# Fitting an antibody to a mixed-charge site on a DUF732 protein

This site posed a problem of mixed chemistry: lysines and arginines at one end, acidic side chains farther along, and beside those a stretch of hydroxyl groups and proline. A binder had to accommodate both signs of charge while pairing the polar groups it buried. The target was a DUF732 domain-containing protein from an unclassified Streptomyces, possibly just one domain of it, and the binder was an antibody Fv.

Target sequence: MDKIREAAGLPPSPKPGARADYLAALNAIDVRIIKPNKEDQAVSRGLNQCGSIKRHPDDEAKLAELALDRFTVSTRLPEIATPDTGRRINTAVHEHLCPDF

Starting design: VH: DVQLQESGPSLVKPSQTLSLTCSVTGDSFSEQDWSWIRKFPGNRLEYMGFVEDDGDTFYNPSLKSRISITRDTSKNQYYLDLNSVTTEDTATYYCANYRSGYWGQGTLVTVSA VL: DIVLTQSPATLSVTPGNSVSLSCRASQSVYVVIHWYQQKSHESPRLLIKYSSFRSSGIPSRFSGSGSGTDFTLSINSVETEDFGMYFCQQESPYSITFGGGTKLEIK

Predicted complex (target, then binder):
Amino acid sequence: MDKIREAAGLPPSPKPGARADYLAALNAIDVRIIKPNKEDQAVSRGLNQCGSIKRHPDDEAKLAELALDRFTVSTRLPEIATPDTGRRINTAVHEHLCPDF
Amino acid sequence: DVQLQESGPSLVKPSQTLSLTCSVTGDSFSEQDWSWIRKFPGNRLEYMGFVEDDGDTFYNPSLKSRISITRDTSKNQYYLDLNSVTTEDTATYYCANYRSGYWGQGTLVTVSA
Amino acid sequence: DIVLTQSPATLSVTPGNSVSLSCRASQSVYVVIHWYQQKSHESPRLLIKYSSFRSSGIPSRFSGSGSGTDFTLSINSVETEDFGMYFCQQESPYSITFGGGTKLEIK
Repeated sequence: MDKIREAAGLPPSPKPGARADYLAALNAIDVRIIKPNKEDQAVSRGLNQCGSIKRHPDDEAKLAELALDRFTVSTRLPEIATPDTGRRINTAVHEHLCPDF
Repeated sequence: DVQLQESGPSLVKPSQTLSLTCSVTGDSFSEQDWSWIRKFPGNRLEYMGFVEDDGDTFYNPSLKSRISITRDTSKNQYYLDLNSVTTEDTATYYCANYRSGYWGQGTLVTVSA
Repeated sequence: DIVLTQSPATLSVTPGNSVSLSCRASQSVYVVIHWYQQKSHESPRLLIKYSSFRSSGIPSRFSGSGSGTDFTLSINSVETEDFGMYFCQQESPYSITFGGGTKLEIK
């Protein structure tokens, strides 16, 4: 599994339980961030956000903007489309999906 | 670097379907929306719709009965079909990922008899 | 639909002077306003996201502000390459609309 993902340029598979912890962390920000029945999409978006974290490790403002875009917060949830929401999404992604990045 | 290029006919007759292709090249980890936007004579921009990373679509309600946006991830392409066109559909058509600021060059489509 | 009203429709300025362009939304869009520049025969260029966040590669003379219904794009010390059309855009929720534009032209 990790060899296949590495060959495709993806981060390593998350640890057991990381998926559930990540989804719970997103729900703790706002339960609407995960679209209904779209948990797999939320994970996929998170793994792609890991790539952004690797490319911009010290640019918190840029990462927050990218998180708001990737999780479609601006279009669906404009009242929470703030830098703080973006930072909280990035924390959930980094801590649970790509802690080594 | 992501680049977008529109292709398709420049002239379409009324009542026909306008079909356009957007070809996406470059590093595209994009899991966001891919959009069609058009600019009418007189500099008015109209958002037409998008297709999401999971294939879900959103269409401008004014176009909902006539528009279809689809994607082919194996070709890195997405498509616009606009049915039953009239001369009022004459515009420059852009494919775009507006969230990331990537726009195609635009293609002028004229609808005339 | 949320209507975005841009004013003025045309703004004439001497290079070196500063200008402000207005975008007013018919109802609150919070901070979800984006600004584009479009020169003749070119595609739109993203300037500002989320009211005030400059897109990559955009000169610091461009800045944005506002929340709710009233938004401003400011250009300090306008340069000759800044002339063209300016559009605001909003996307809340799935009501994606553009303003009618402001033409910035040489005085």

All structures and outcomes here came from prediction, with nothing measured in the laboratory. Antibody residues carry HC (heavy chain) or LC (light chain) and are numbered sequentially along each chain; residues without a prefix belong to the target. Each variant was built on the best design so far and compared with it.

## The CDR3 loops and CDR-L1

HC R99G removed the CDR-H3 arginine that lay against D69 and hydrogen-bonded to S74 and T75. The variant ranked far lower and could not be placed reliably on the target. Glycine has no side chain, so the loss of arginine's reach and hydrogen-bond donors was a likely cause.

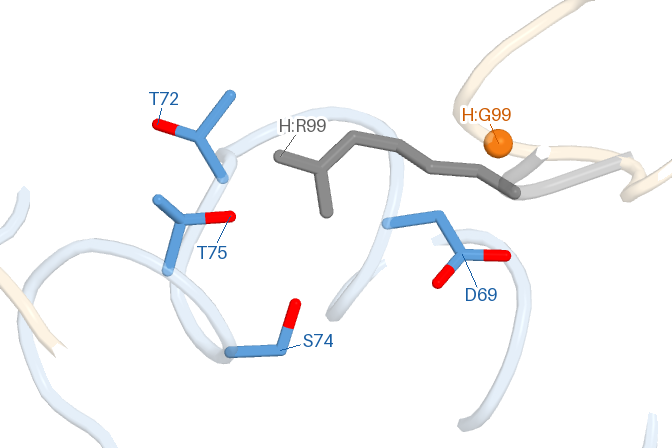
HC R99G overlaid on the earlier pose near D69, T72, S74 and T75, with the old side chain gray, the new residue orange and target residues blue. Each close-up shows one of several predicted models, with close polar atoms joined by dashes; the text goes by what most predictions agree on, which may be fewer bonds.

LC S92R replaced a small CDR-L3 residue resting on P78. It was predicted to weaken binding greatly, and no dependable complex emerged. A long, charged side chain may have found no room beside the proline.

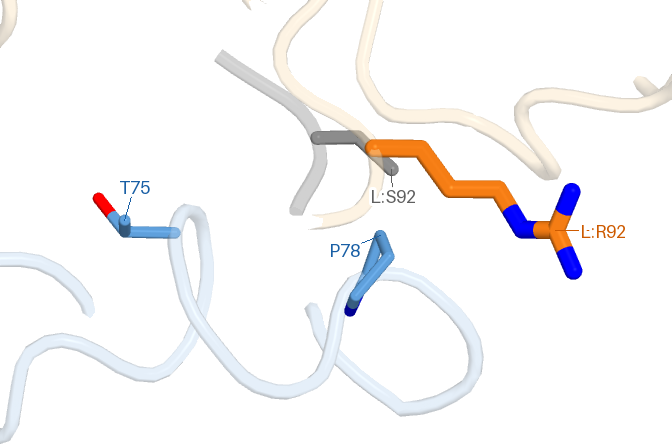
LC S92R near target T75 and P78.

LC V32L lengthened a CDR-L1 side chain that sat against S74 and P78. This variant was predicted to bind much more weakly, with its position uncertain. Both residues are hydrophobic, which suggested that shape mattered here.

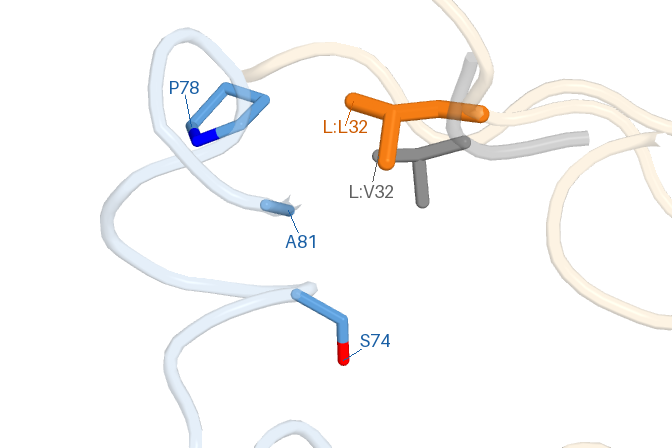
LC V32L near target S74, P78 and A81.

HC E52P + HC R99Y changed the CDR-H2 glutamate that formed salt bridges with K35 and R45, along with the arginine at D69, S74 and T75. The pair ranked far lower and gave no trustworthy pose. Either loss of charge could have been responsible, as could proline's constraint on the backbone.

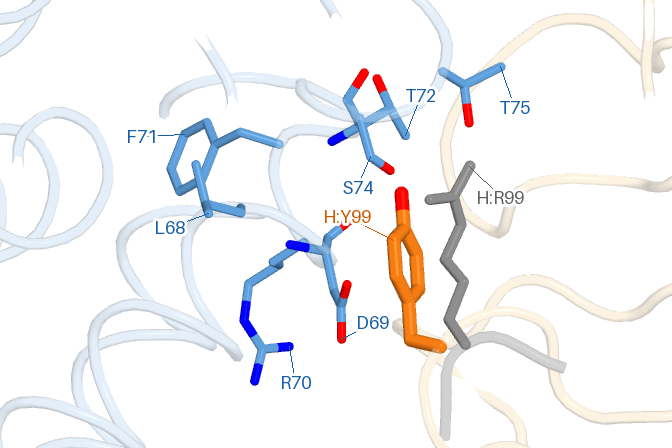
HC R99Y overlaid on the earlier pose, beside target L68 through T72, S74 and T75.

HC R99S + LC Y30G + LC F53L altered that arginine again, plus the rings lying on P78 and E79 (LC Y30) and on A61 and E65 (LC F53). Predicted binding weakened sharply, leaving no clear placement. Every replacement was smaller, so lost contact surface was plausible, though the effects could not be separated.

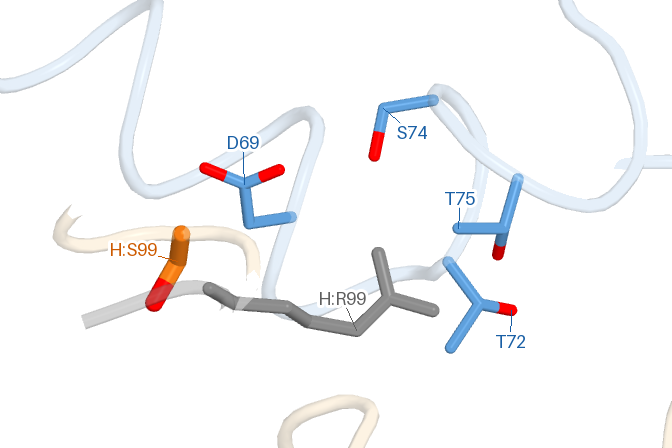
HC R99S near target D69, T72, S74 and T75.

## CDR-H1 and the surrounding loops

HC Q32F put an aromatic ring in place of a CDR-H1 glutamine that leaned on R70. It was predicted to strengthen binding and became the best design so far. The phenylalanine also lay against R70, and neighboring HC E31 gained a salt bridge to it, while LC Y94 let go of T75 and R76. A ring beside a carboxylate may have suited both the flat face and the charge of that arginine.

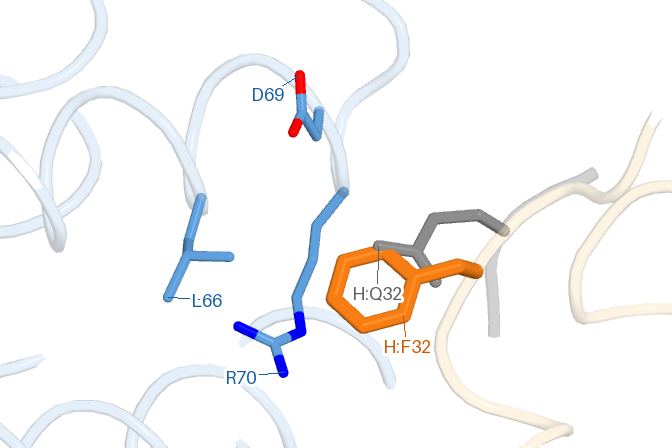
HC Q32F near target L66, D69 and R70.

HC R99S, this time alone, shortened the side chain contacting D69, S74 and T75. The variant ranked far lower. Serine still touched D69 but lost the hydrogen bonds to S74 and T75, suggesting that polarity without reach was insufficient.

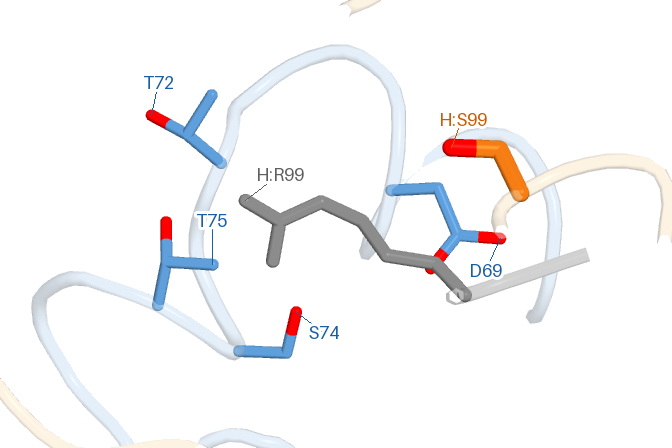
HC R99S beside target D69, T72, S74 and T75.

HC F50L + LC Y94E + LC I96L changed a CDR-H2 ring that by then rested on T75 and CDR-L3 residues without persistent target contacts. The combination was predicted to bind more tightly and was carried forward. None of the new side chains held a contact. LC E91 gained packing against T75, while HC F32 left R70 and LC P93 left P78. The loops may have settled differently, but no single mutation could be credited.

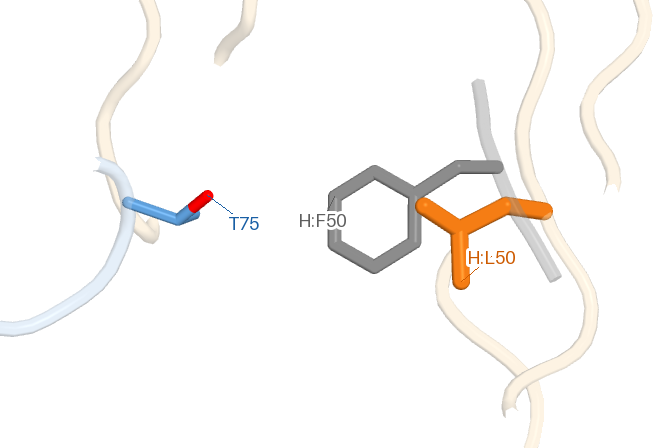
HC F50L near target T75.

HC F29R + HC S30D + LC Y30G introduced charges at CDR-H1 positions that had no lasting target contact and removed the ring on P78 and E79. The variant ranked far lower. In a shifted pose, HC D30 formed a salt bridge with R55 and hydrogen bonds with S52 and H56, while HC R29 brought its positive charge close to R55. LC G30 only grazed P78, and the bonds from HC E31 to R70 and HC D53 to Q41 disappeared. The new contacts apparently did not repay the repulsion and the losses.

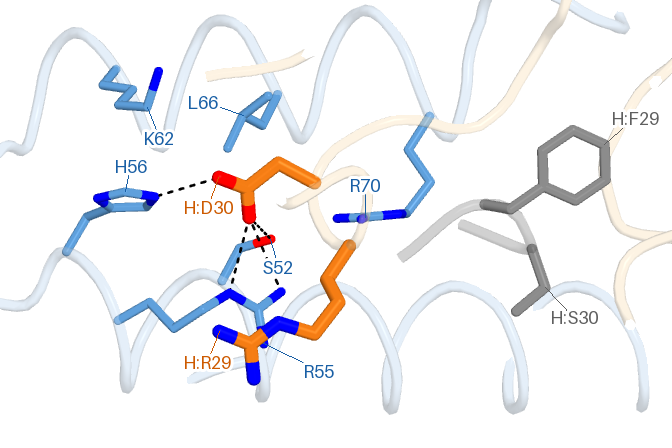
HC S30D and HC F29R near target S52, R55, H56, K62, L66 and R70, with the old binder overlaid on the new pose.

HC D33N neutralized a CDR-H1 aspartate that had no consistent contact with the target. It was predicted to weaken binding greatly. The asparagine merely brushed T72, but HC R99 and LC E91 both lost their hydrogen bonds to T75. The aspartate may have helped organize these side chains indirectly.

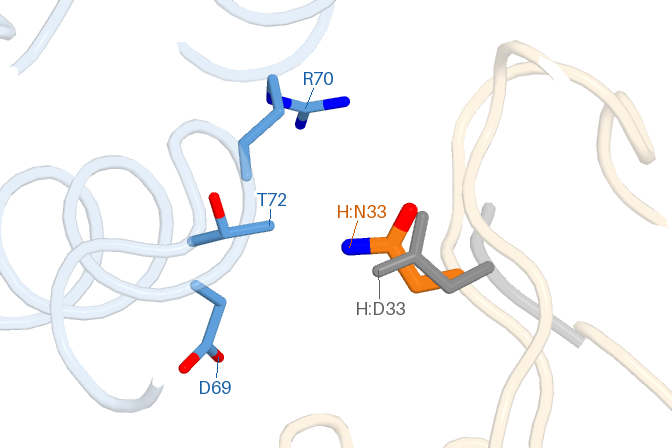
HC D33N near target D69, R70 and T72.

HC S30D + LC Y30G + LC V31Q changed a serine clear of the target, the tyrosine on P78 and E79, and a valine just reaching A81. This set was predicted to bind much more weakly. Neither HC D30 nor LC G30 held a contact, and LC Q31 only skimmed A81, T82 and P83. Losing the ring was the likeliest cost, although that mutation was never tested alone.

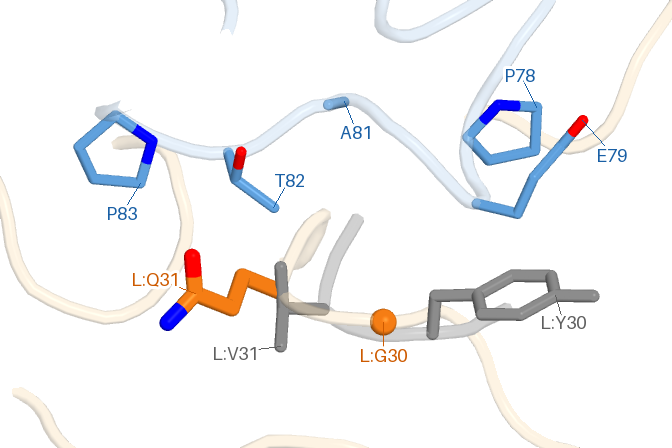
LC Y30G and LC V31Q near target P78, E79, A81, T82 and P83.

## The CDR2 loops

HC D53L replaced an aspartate that hydrogen-bonded to Q41 and formed a salt bridge with R45. The variant ranked far lower. Leucine made only glancing contact with Q41, S44, R45 and N48, and HC R99 lost its bond to S74. Although similar in shape to aspartate, leucine probably left this polar, basic patch without a partner.

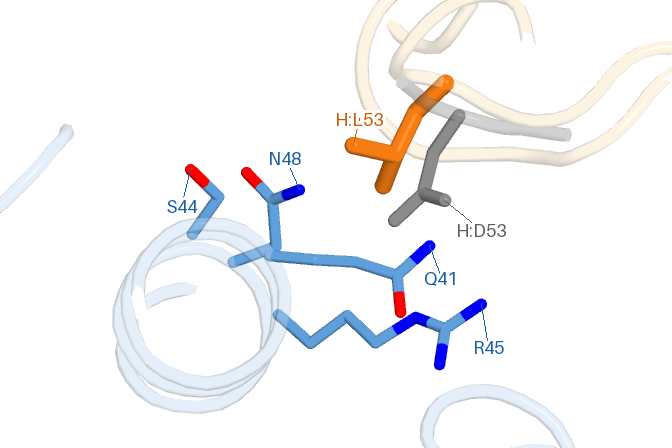
HC D53L near target Q41, S44, R45 and N48.

LC Y50F + LC S55R removed the hydroxyl from a ring that lay on L68 and S74 and hydrogen-bonded to D69, and changed a serine that stood clear of the target. The pair was predicted to strengthen binding and became the best design so far. LC F50 rested on E65, L68 and S74, while LC R55 made no stable contact. LC K49 lost its salt bridge to E65, and LC E91 came close to the like-charged D69. These contacts did not explain the gain well; nonpolar packing or added positive charge toward an acidic surface might have contributed.

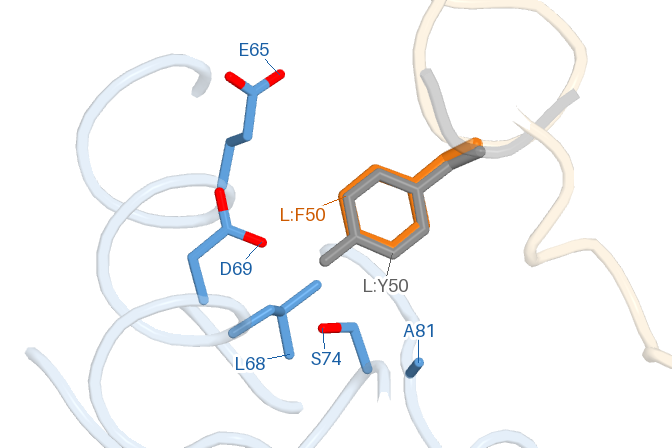
LC Y50F near target E65, L68, D69, S74 and A81.

## The surface around S74 and P78

LC V31M lengthened the residue that lightly touched A81. It ranked about the same and was not kept. Methionine formed no lasting contact, suggesting that this position contributed little.

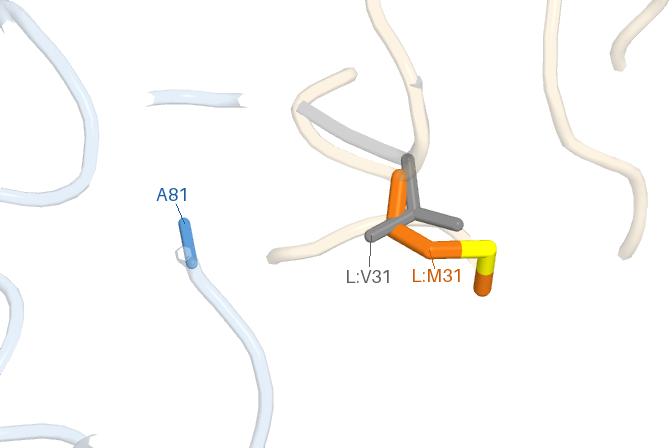
LC V31M near target A81.

LC V32A trimmed the valine on S74 and P78. Predicted binding weakened substantially. Alanine kept only P78, and HC R99 and LC F50 also lost hold of S74, despite gains elsewhere such as a restored salt bridge from LC K49 to E65. Together with the leucine result, this suggested a space closely fitted to valine.

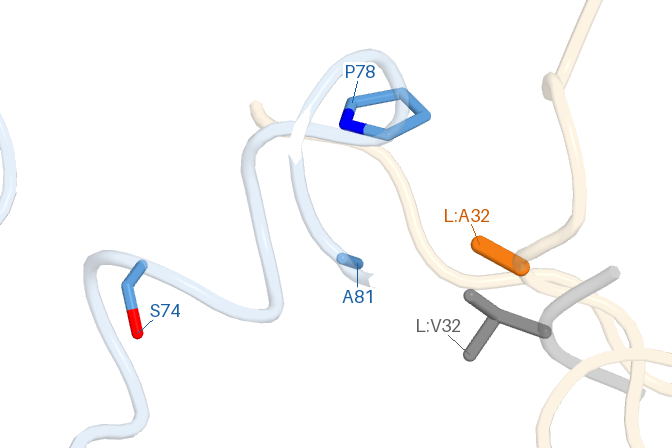
LC V32A near target S74, P78 and A81.

HC R99H exchanged the arginine at D69, S74 and T75 for histidine. The variant was predicted to bind far more weakly and had no reliable pose. Shorter and usually neutral, histidine probably could not reproduce arginine's bonds.

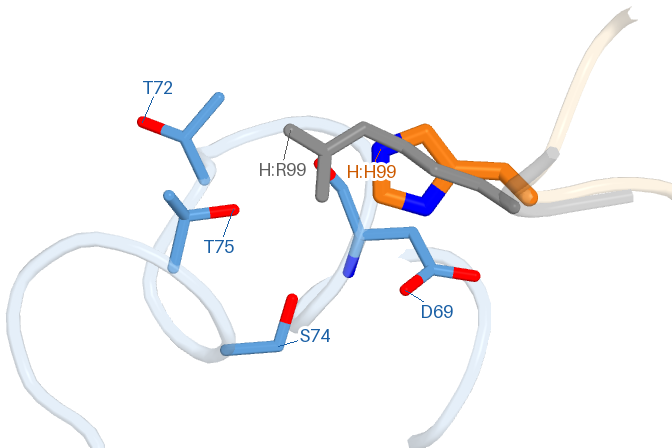
HC R99H overlaid on the earlier pose near target D69, T72, S74 and T75.

HC R99G + LC F50Y removed the same arginine and returned a hydroxyl to the ring on E65, L68 and S74. The pair ranked far lower, without a credible complex. Glycine alone had done likewise earlier, so this said little about the tyrosine.

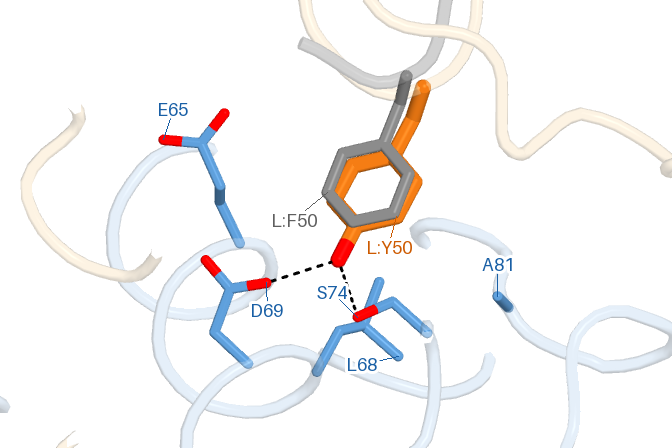
LC F50Y near target E65, L68, D69, S74 and A81.

LC Y30N + LC V32I changed the tyrosine on P78 and E79 and the valine on S74 and P78. Together they were predicted to weaken binding greatly, and the placement was uncertain. Lost aromatic surface, crowding by isoleucine, or both could have been responsible.

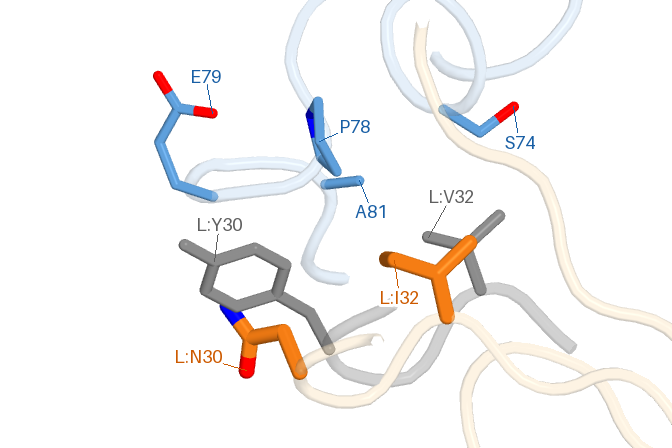
LC V32I and LC Y30N near target S74, P78, E79 and A81.

## What the site asked of a binder

The best design overall carried HC Q32F + HC F50L + LC Y50F + LC S55R + LC Y94E + LC I96L. It ranked far higher than the start, with a confidently modelled interface.

Final design: VH: DVQLQESGPSLVKPSQTLSLTCSVTGDSFSEFDWSWIRKFPGNRLEYMGLVEDDGDTFYNPSLKSRISITRDTSKNQYYLDLNSVTTEDTATYYCANYRSGYWGQGTLVTVSA VL: DIVLTQSPATLSVTPGNSVSLSCRASQSVYVVIHWYQQKSHESPRLLIKFSSFRRSGIPSRFSGSGSGTDFTLSINSVETEDFGMYFCQQESPESLTFGGGTKLEIK

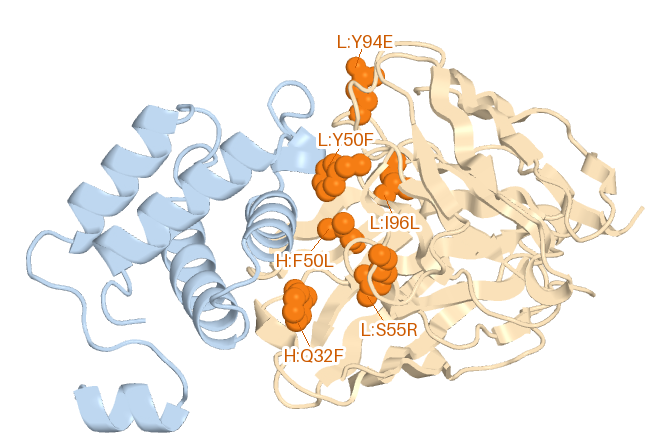
The final complex, with the target pale blue, the binder pale orange and side chains differing from the start as orange spheres.

The predictions favored an acidic CDR-H2, with HC E52, HC D53, HC D54 and HC D56 facing K35, K38, Q41 and R45, and HC E31 pairing with R70. At the center, they favored arginine at HC 99 spanning D69, S74 and T75, with LC E91 sharing the hydroxyls, LC K49 meeting D69 and HC D33 in apparent support. Around P78, they favored valine at LC 32, a small residue at LC 92 and probably a ring at LC 30, while the ring at LC 50 covered E65, L68 and S74.

The changes to avoid, on these predictions, were replacing HC R99, removing the charge at HC 33 or HC 53, resizing LC V32 and putting arginine at LC 92. Variants that ranked higher left those positions intact and changed their surroundings.